The starting design is a nanobody directed at the protein component of ribonuclease P from Ignavibacteria. Every binding outcome here, like every structure, is computed rather than measured. Residues are numbered sequentially along each chain.

Target sequence: MLLKTDNKHKRKLKSKKAIEEIFNSGKVVYSPDKKYRAHYLLHSNTDEFGVKFSVAVSKKAGNAVWRNRVKRLIRETNRLCNKELNDCCLQNKVELKIVFATNKINEKNSRKISLTDTQPPIEEILKRIKSGITSS

Starting nanobody: EVQLQESGGGLVQAGGSLRLSCAASGRTSSIIGMGWFRQAPGKEREFVAEILVKTGNTYYADSVKGRFTISRDNAKNTVYLQMNSLKPEDTAVYYCAALTFDGELDQYWGQGTQVTVSS

Computed backbone of the complex, before any changes:
Amino acid sequence: MLLKTDNKHKRKLKSKKAIEEIFNSGKVVYSPDKKYRAHYLLHSNTDEFGVKFSVAVSKKAGNAVWRNRVKRLIRETNRLCNKELNDCCLQNKVELKIVFATNKINEKNSRKISLTDTQPPIEEILKRIKSGITSS
Amino acid sequence: EVQLQESGGGLVQAGGSLRLSCAASGRTSSIIGMGWFRQAPGKEREFVAEILVKTGNTYYADSVKGRFTISRDNAKNTVYLQMNSLKPEDTAVYYCAALTFDGELDQYWGQGTQVTVSS
Repeated sequence: MLLKTDNKHKRKLKSKKAIEEIFNSGKVVYSPDKKYRAHYLLHSNTDEFGVKFSVAVSKKAGNAVWRNRVKRLIRETNRLCNKELNDCCLQNKVELKIVFATNKINEKNSRKISLTDTQPPIEEILKRIKSGITSS
Repeated sequence: EVQLQESGGGLVQAGGSLRLSCAASGRTSSIIGMGWFRQAPGKEREFVAEILVKTGNTYYADSVKGRFTISRDNAKNTVYLQMNSLKPEDTAVYYCAALTFDGELDQYWGQGTQVTVSS
């Protein structure tokens, strides 16, 4: 059994079945502005601890360029802001699976979207998820 | 692939109640959540409430908590919005929405039903 460095570990969710389970069984947190949402599921009986995530943006929300930009911004925000949450998961020996998604934004109402627009709401989602873990 | 049919809108006086219904048909097995958004004239469409299909967990906008209740009849693939203590600011077109996942995330909308709350 080889346990390796936590900082180099890949943290992507790619399985359709895994993402479907999170959507069907997970809890939901919305950003305060309701522009974004996250579905998340906690597992304690696993070989891998820490945060794993994926980003889903509806094809109806905009063209591929816009959708890929939104996904990139959410991934970047998660990379910048998830350290405390990931450390919490490692300390408590749990695997946290998160699917971030848009909730009410689309290309028409959010054509020019930036990290400044994305970071505060996604950071708040991460804080609320962390609070749910530590209070139970 | 999913069709949504709303009903139950209408005119009601402030303080009154209405119950909206939304029936889903088509490829309903991929639905993970159903809910309601609303849009008043000149305003952005806003989230109202959602219910998750498998768990039954419910979520509400702050502006409607305590007054609106979302529920679902699993046998009929129908979601309901019970709206109590209605206010003029609740006047809007109410849209049913379904969130689906079948390898890709999609969101489907109904045609909308008008709710008008007179003062």

The binder's Ile32 in CDR1 and Phe101 and Leu105 in CDR3 gather around Phe23 on a target helix. CDR2 lies along the target's Asn24, Ser25, Val28 and Tyr30, with its Glu50 paired to target Arg37, while framework Phe47 rests on target Tyr30 and Lys34. Acidic CDR3 residues meet the target's Lys16, Lys59 and Lys60. Each round modifies the parent, the best design so far.

## Round 1: T55I and F101W

In the parent, Thr55 packs against target Ser25, and Phe101 against target Lys16, Ile19, Glu20 and Phe23. With these replacements, predicted affinity rises sharply, and the variant becomes the parent. Ile55 stays on Ser25, and Trp101 covers Ile19, Glu20 and Phe23. Both larger side chains may bury more surface, though their contributions cannot be separated.

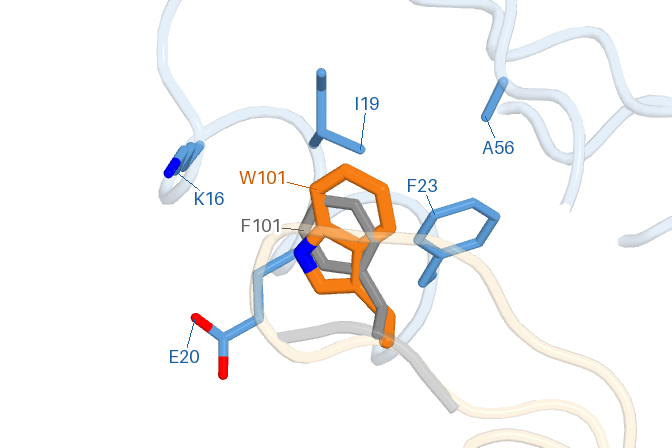
F101W beside target Lys16, Ile19, Glu20 and Phe23, with the old side chain gray, the new one orange and target residues blue. Each close-up shows one of several predicted models, with close polar atoms joined by dashes; a bond that most other predictions lack is treated as absent in the text.

## Round 2: G33A, K54R and Q107E

The binder's Gly33 has no steady contact, Lys54 rests on target Asn24, and Gln107 grazes target Ser58, Lys60 and Asn103. The variant comes out ahead in predicted affinity and is carried forward. Ala33 brushes target Arg37, and Arg54 stays on Asn24. Glu107 packs against Ser58 and Lys60 with a backbone hydrogen bond to the latter, while binder Leu105 gains target Val57 and Ser58. A closer CDR3 fit on this basic loop may explain the gain.

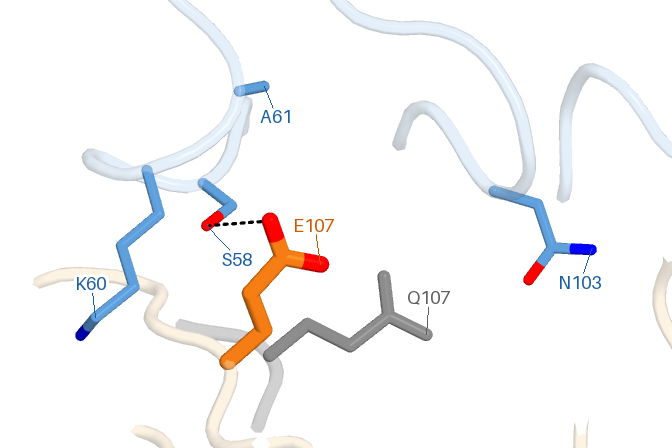
Q107E with target Ser58, Lys60 and Asn103.

## Round 3: L52N and W101F

Leu52 in CDR2 contacts target Val28, and Trp101 lies on the target helix. The outcome for predicted binding is a steep decline, and no reliable pose emerges. Both replacements shrink a packing side chain, which may loosen two patches at once.

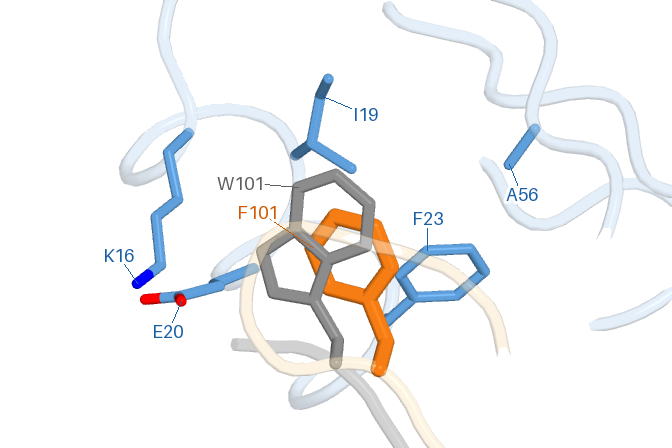
W101F with target Lys16, Ile19, Glu20 and Phe23.

## Round 4: N57Y and E104S

The binder's Asn57 skims target Lys27, and Glu104 forms a salt bridge with target Lys59. Modelled affinity falls heavily, and the binder cannot be placed with confidence. Either the added bulk in CDR2 or the short, uncharged serine in CDR3 could be responsible.

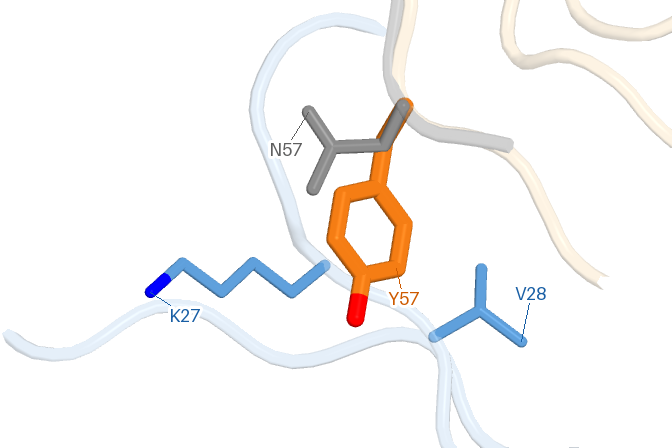
N57Y superposed on the parent's pose, with target Lys27 and Val28.

## Round 5: Y59D, E104R and Y108E

The binder's Tyr59 packs against target Val28 and Tyr30 and hydrogen-bonds to the Val28 backbone. Glu104 pairs with target Lys59, and Tyr108 grazes target Lys60. This variant comes out far behind in predicted affinity. In a shifted pose, Asp59 pairs with target Lys34 and Lys104, and Glu108 with Lys60, but Arg104 sits near the like-charged Lys59. Binder Phe47 and Asp106 lose packing contacts. The new salt bridges apparently cannot offset lost aromatic packing and repulsion.

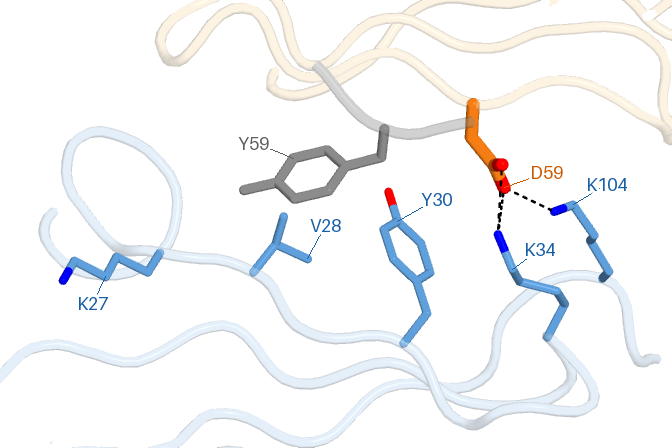
Y59D with target Val28, Tyr30, Lys34 and Lys104.

## Round 6: E50Q, R54H and D106L

The binder's Glu50 hydrogen-bonds to target Tyr30 and pairs with Arg37. Arg54 contacts target Asn24, and Asp106 pairs with target Lys60. The predicted result is a large loss of binding, without a dependable pose. Removing acidic partners from this basic surface is a plausible cause.

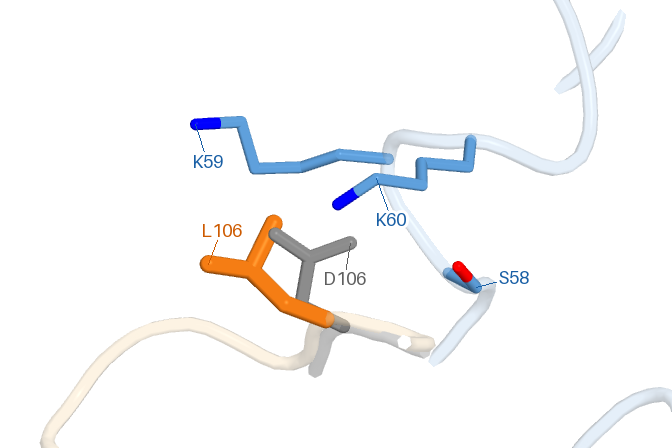
D106L superposed on the parent's pose, with target Ser58, Lys59 and Lys60.

## Round 7: Y59F and L105A

The binder's Tyr59 lies on the target strand at Val28. Leu105 packs against target Phe23, Ala56, Val57 and Ser58, with a backbone hydrogen bond to Lys59. Computed affinity drops sharply, leaving the pose uncertain. Phenylalanine lacks tyrosine's hydrogen-bonding hydroxyl, and alanine probably leaves a gap beside Phe23.

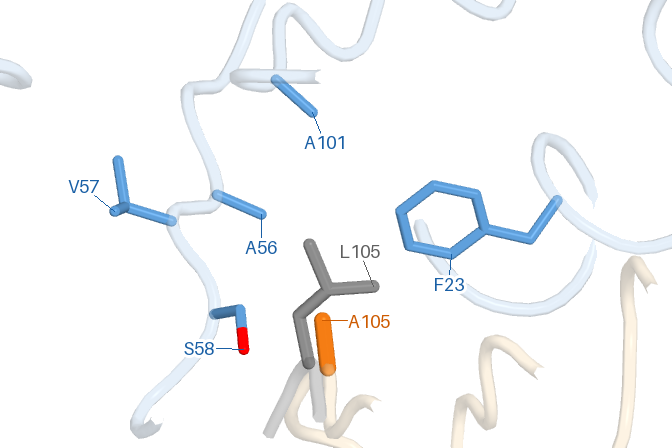
L105A superposed on the parent's pose, with target Phe23, Ala56, Val57 and Ser58.

## Round 8: A33E and E50M

The binder's Ala33 brushes target Arg37, the salt-bridge partner of Glu50. Against the parent, predicted affinity comes out far behind, with no trustworthy pose. An acid at position 33 apparently cannot stand in for Glu50, and may itself crowd the site.

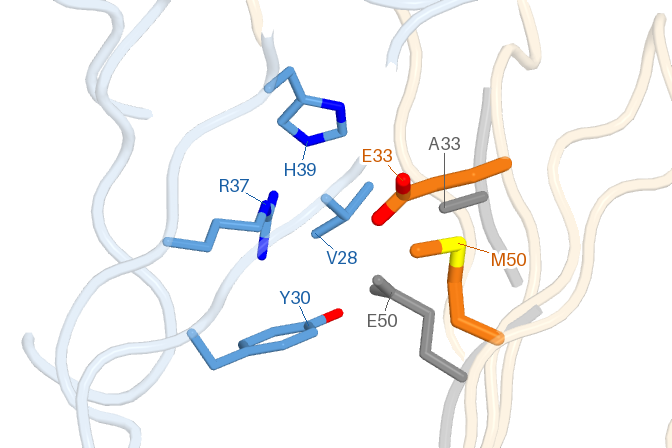
A33E and E50M with target Val28, Tyr30, Arg37 and His39.

## Round 9: E50Y and G103S

The binder's Glu50 engages target Tyr30 and Arg37, while Gly103 in CDR3 just reaches target Lys16. Predicted binding declines steeply, and the model finds no convincing placement. Tyrosine cannot supply the salt bridge, and serine may restrict the loop's backbone.

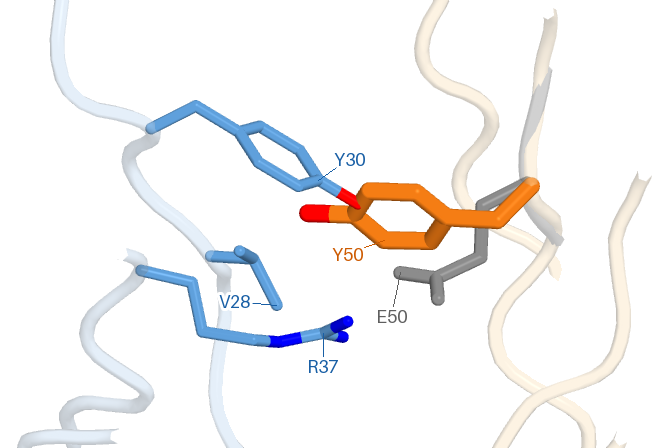
E50Y superposed on the parent's pose, with target Val28, Tyr30 and Arg37.

## Round 10: S30K and T100V

Neither Ser30 in CDR1 nor Thr100 in CDR3 holds a steady contact. With the two replacements, predicted affinity rises, and both are kept. Lys30 forms a salt bridge with target Glu20, while Val100 still has no lasting contact. The charge pair is the likelier cause, although valine could help shape the loop.

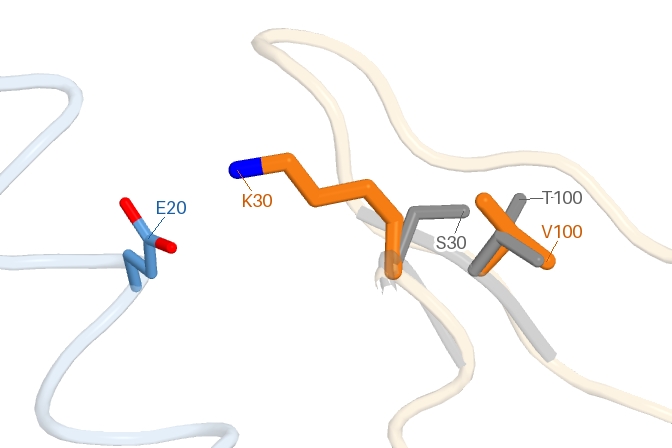
S30K and T100V with target Glu20.

## Round 11: N57Y and D102Q

The binder's Asn57 skims target Lys27, and Asp102 by now has no steady partner. The variant comes out behind in modelled affinity. Gln102 grazes target Lys16, and Tyr57 packs against target Val28 and Tyr30. However, binder Tyr59 loses its hold on Val28, and Phe47 leaves target Lys34. The new ring seems to compete with established contacts.

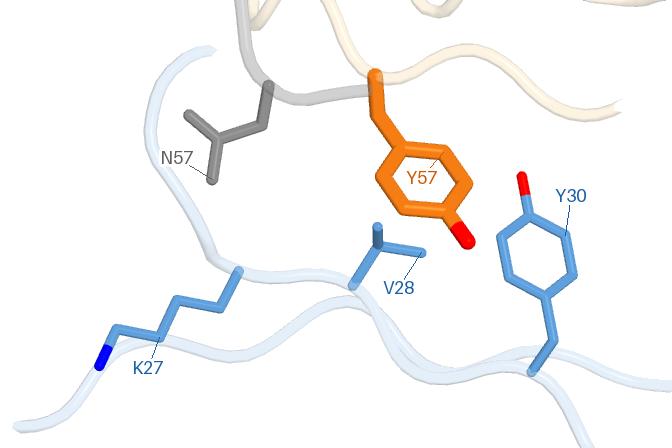
N57Y with target Lys27, Val28 and Tyr30.

## Round 12: L52Q and I55Q

In CDR2, Leu52 rests on target Val28 and Ile55 on target Ser25. The outcome for predicted binding is an improvement, and this variant becomes the parent. Gln52 retains Val28 and hydrogen-bonds to the target's Gly26 backbone. Gln55 packs against target Asn24 and Ser25 and bonds to the backbone of Phe23, Asn24 and Gly26. Glutamine appears to suit this helix end by combining reach with an amide that satisfies exposed backbone groups.

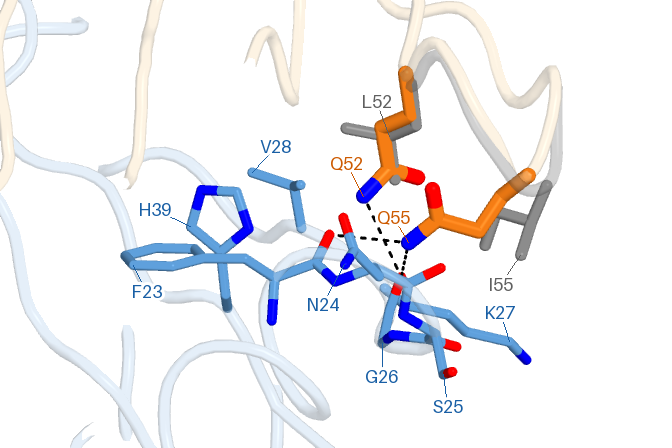
L52Q and I55Q with target Phe23, Asn24, Ser25, Gly26 and Val28.

## Round 13: N57R and Y108R

The binder's Asn57 lightly touches target Gly26 and Lys27, and Tyr108 grazes target Lys60. Predicted affinity falls sharply. The binder shifts, with Arg57 pairing with target Glu48 and Glu95 and Arg108 finding no steady partner. Trp101, Glu104 and Leu105 of CDR3 all lose contacts. Positive charge near target lysines may disfavor the original pose.

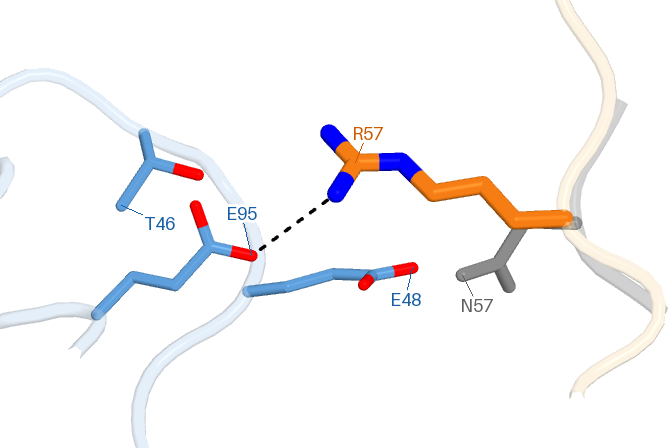
N57R with target Glu48 and Glu95, the parent superposed on the variant's pose.

## Round 14: E50I, L105M and Y108S

The binder's Glu50 engages target Tyr30 and Arg37, Leu105 sits between target Phe23 and Ala56 to Ser58, and Tyr108 skims target Lys60. Computed affinity comes out far behind the parent's, and the pose is unresolved. Losing Glu50 again could suffice, so methionine's fit remains unknown.

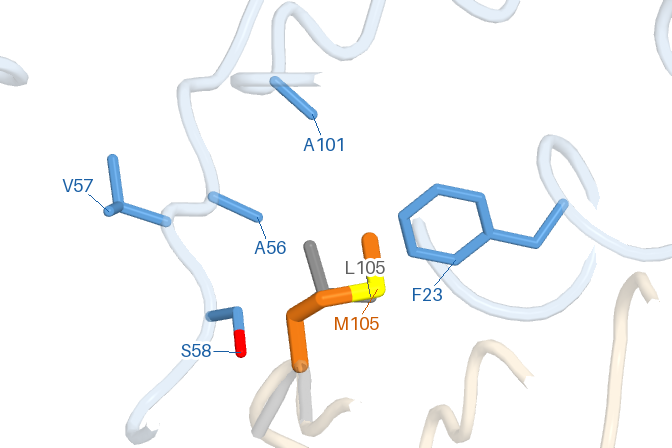
L105M superposed on the parent's pose, with target Phe23, Ala56, Val57 and Ser58.

## Round 15: E104Q and Y108W

The binder's Glu104 now packs against target Lys59 without a salt bridge, and Tyr108 grazes target Lys60. Predicted binding is essentially unchanged, so the parent stays. Gln104 and Trp108 keep the same contacts, though binder Asp106 loses its packing on Lys60. The charge at position 104 seems dispensable here.

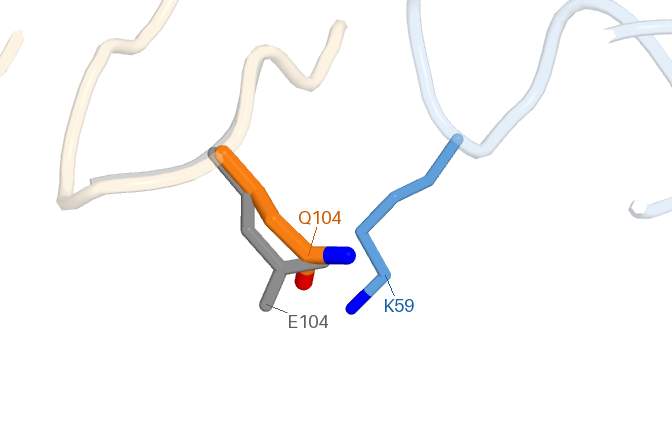
E104Q with target Lys59.

## Round 16: R54S and D106T

The binder's Arg54 packs against and hydrogen-bonds to target Asn24. Asp106 contacts target Lys59 and forms a salt bridge with Lys60. Modelled affinity falls heavily. The pose moves, Ser54 has no steady contact, and Thr106 only brushes Lys59. Binder Gln52 and Gln55 also lose contacts, suggesting that one or both replaced residues hold the wider interface in register.

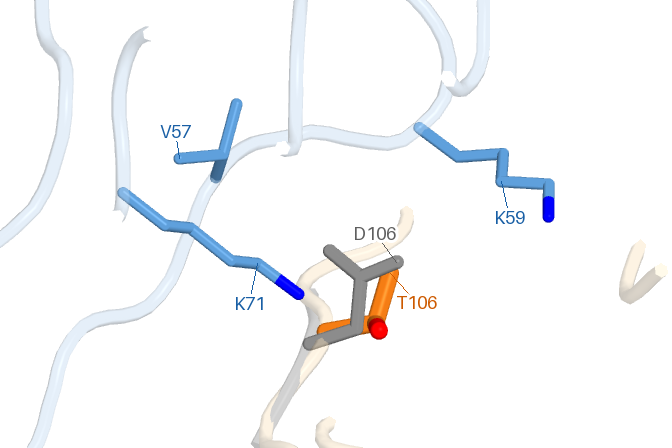
D106T with target Val57, Lys59 and Lys71, the parent superposed on the variant's pose.

## Round 17: L105N and D106W

The binder's Leu105 packs between target Phe23 and the loop from Ala56, and Asp106 pairs with target Lys60. The variant comes out far behind in predicted affinity, with no credible pose. A polar amide in a largely nonpolar site and a bulky ring replacing an acid are both likely liabilities.

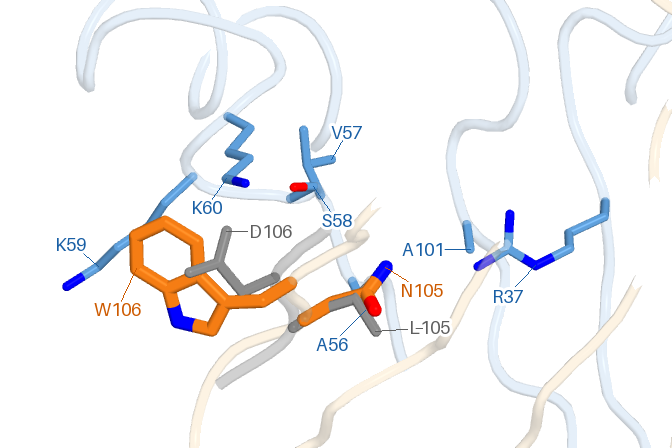
L105N and D106W with target Phe23's neighboring loop residues Ala56, Val57, Ser58, Lys59 and Lys60.

## What the predictions favor

The best design comes from round 12, with a confidently modelled interface and far higher predicted affinity than the start. It carries S30K, G33A, L52Q, K54R, T55Q, T100V, F101W and Q107E.

Final nanobody: EVQLQESGGGLVQAGGSLRLSCAASGRTSKIIAMGWFRQAPGKEREFVAEIQVRQGNTYYADSVKGRFTISRDNAKNTVYLQMNSLKPEDTAVYYCAALVWDGELDEYWGQGTQVTVSS

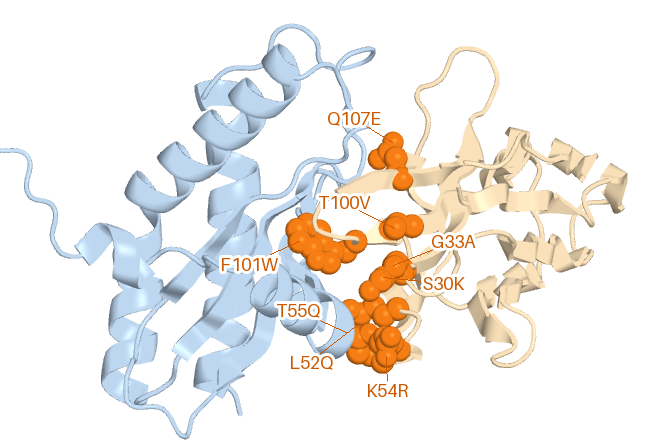
The final complex, with the target pale blue, the binder pale orange and side chains that differ from the start as orange spheres.

The predictions favor nonpolar packing around target Phe23, supplied by binder Ile32, Trp101 and Leu105. The helix end suits long hydrogen-bonding side chains, namely Gln52, Arg54 and Gln55, while target Val28 and Tyr30 suit the binder's Tyr59, supported by Phe47. Charges work where they meet specific target partners: Glu50 with Arg37, Asp106 with Lys60, and Lys30 with Glu20. Binder Glu107 adds hydrogen bonds along the target's Ser58 to Lys60 loop.

Because replacements come in groups, individual assignments remain inferences. Still, every variant lacking Glu50, Tyr59, Leu105 or Asp106 has much weaker predicted binding. The models also argue against bulky residues at binder position 57, positive charge facing target Lys59 and Lys60, and new contacts that displace established ones.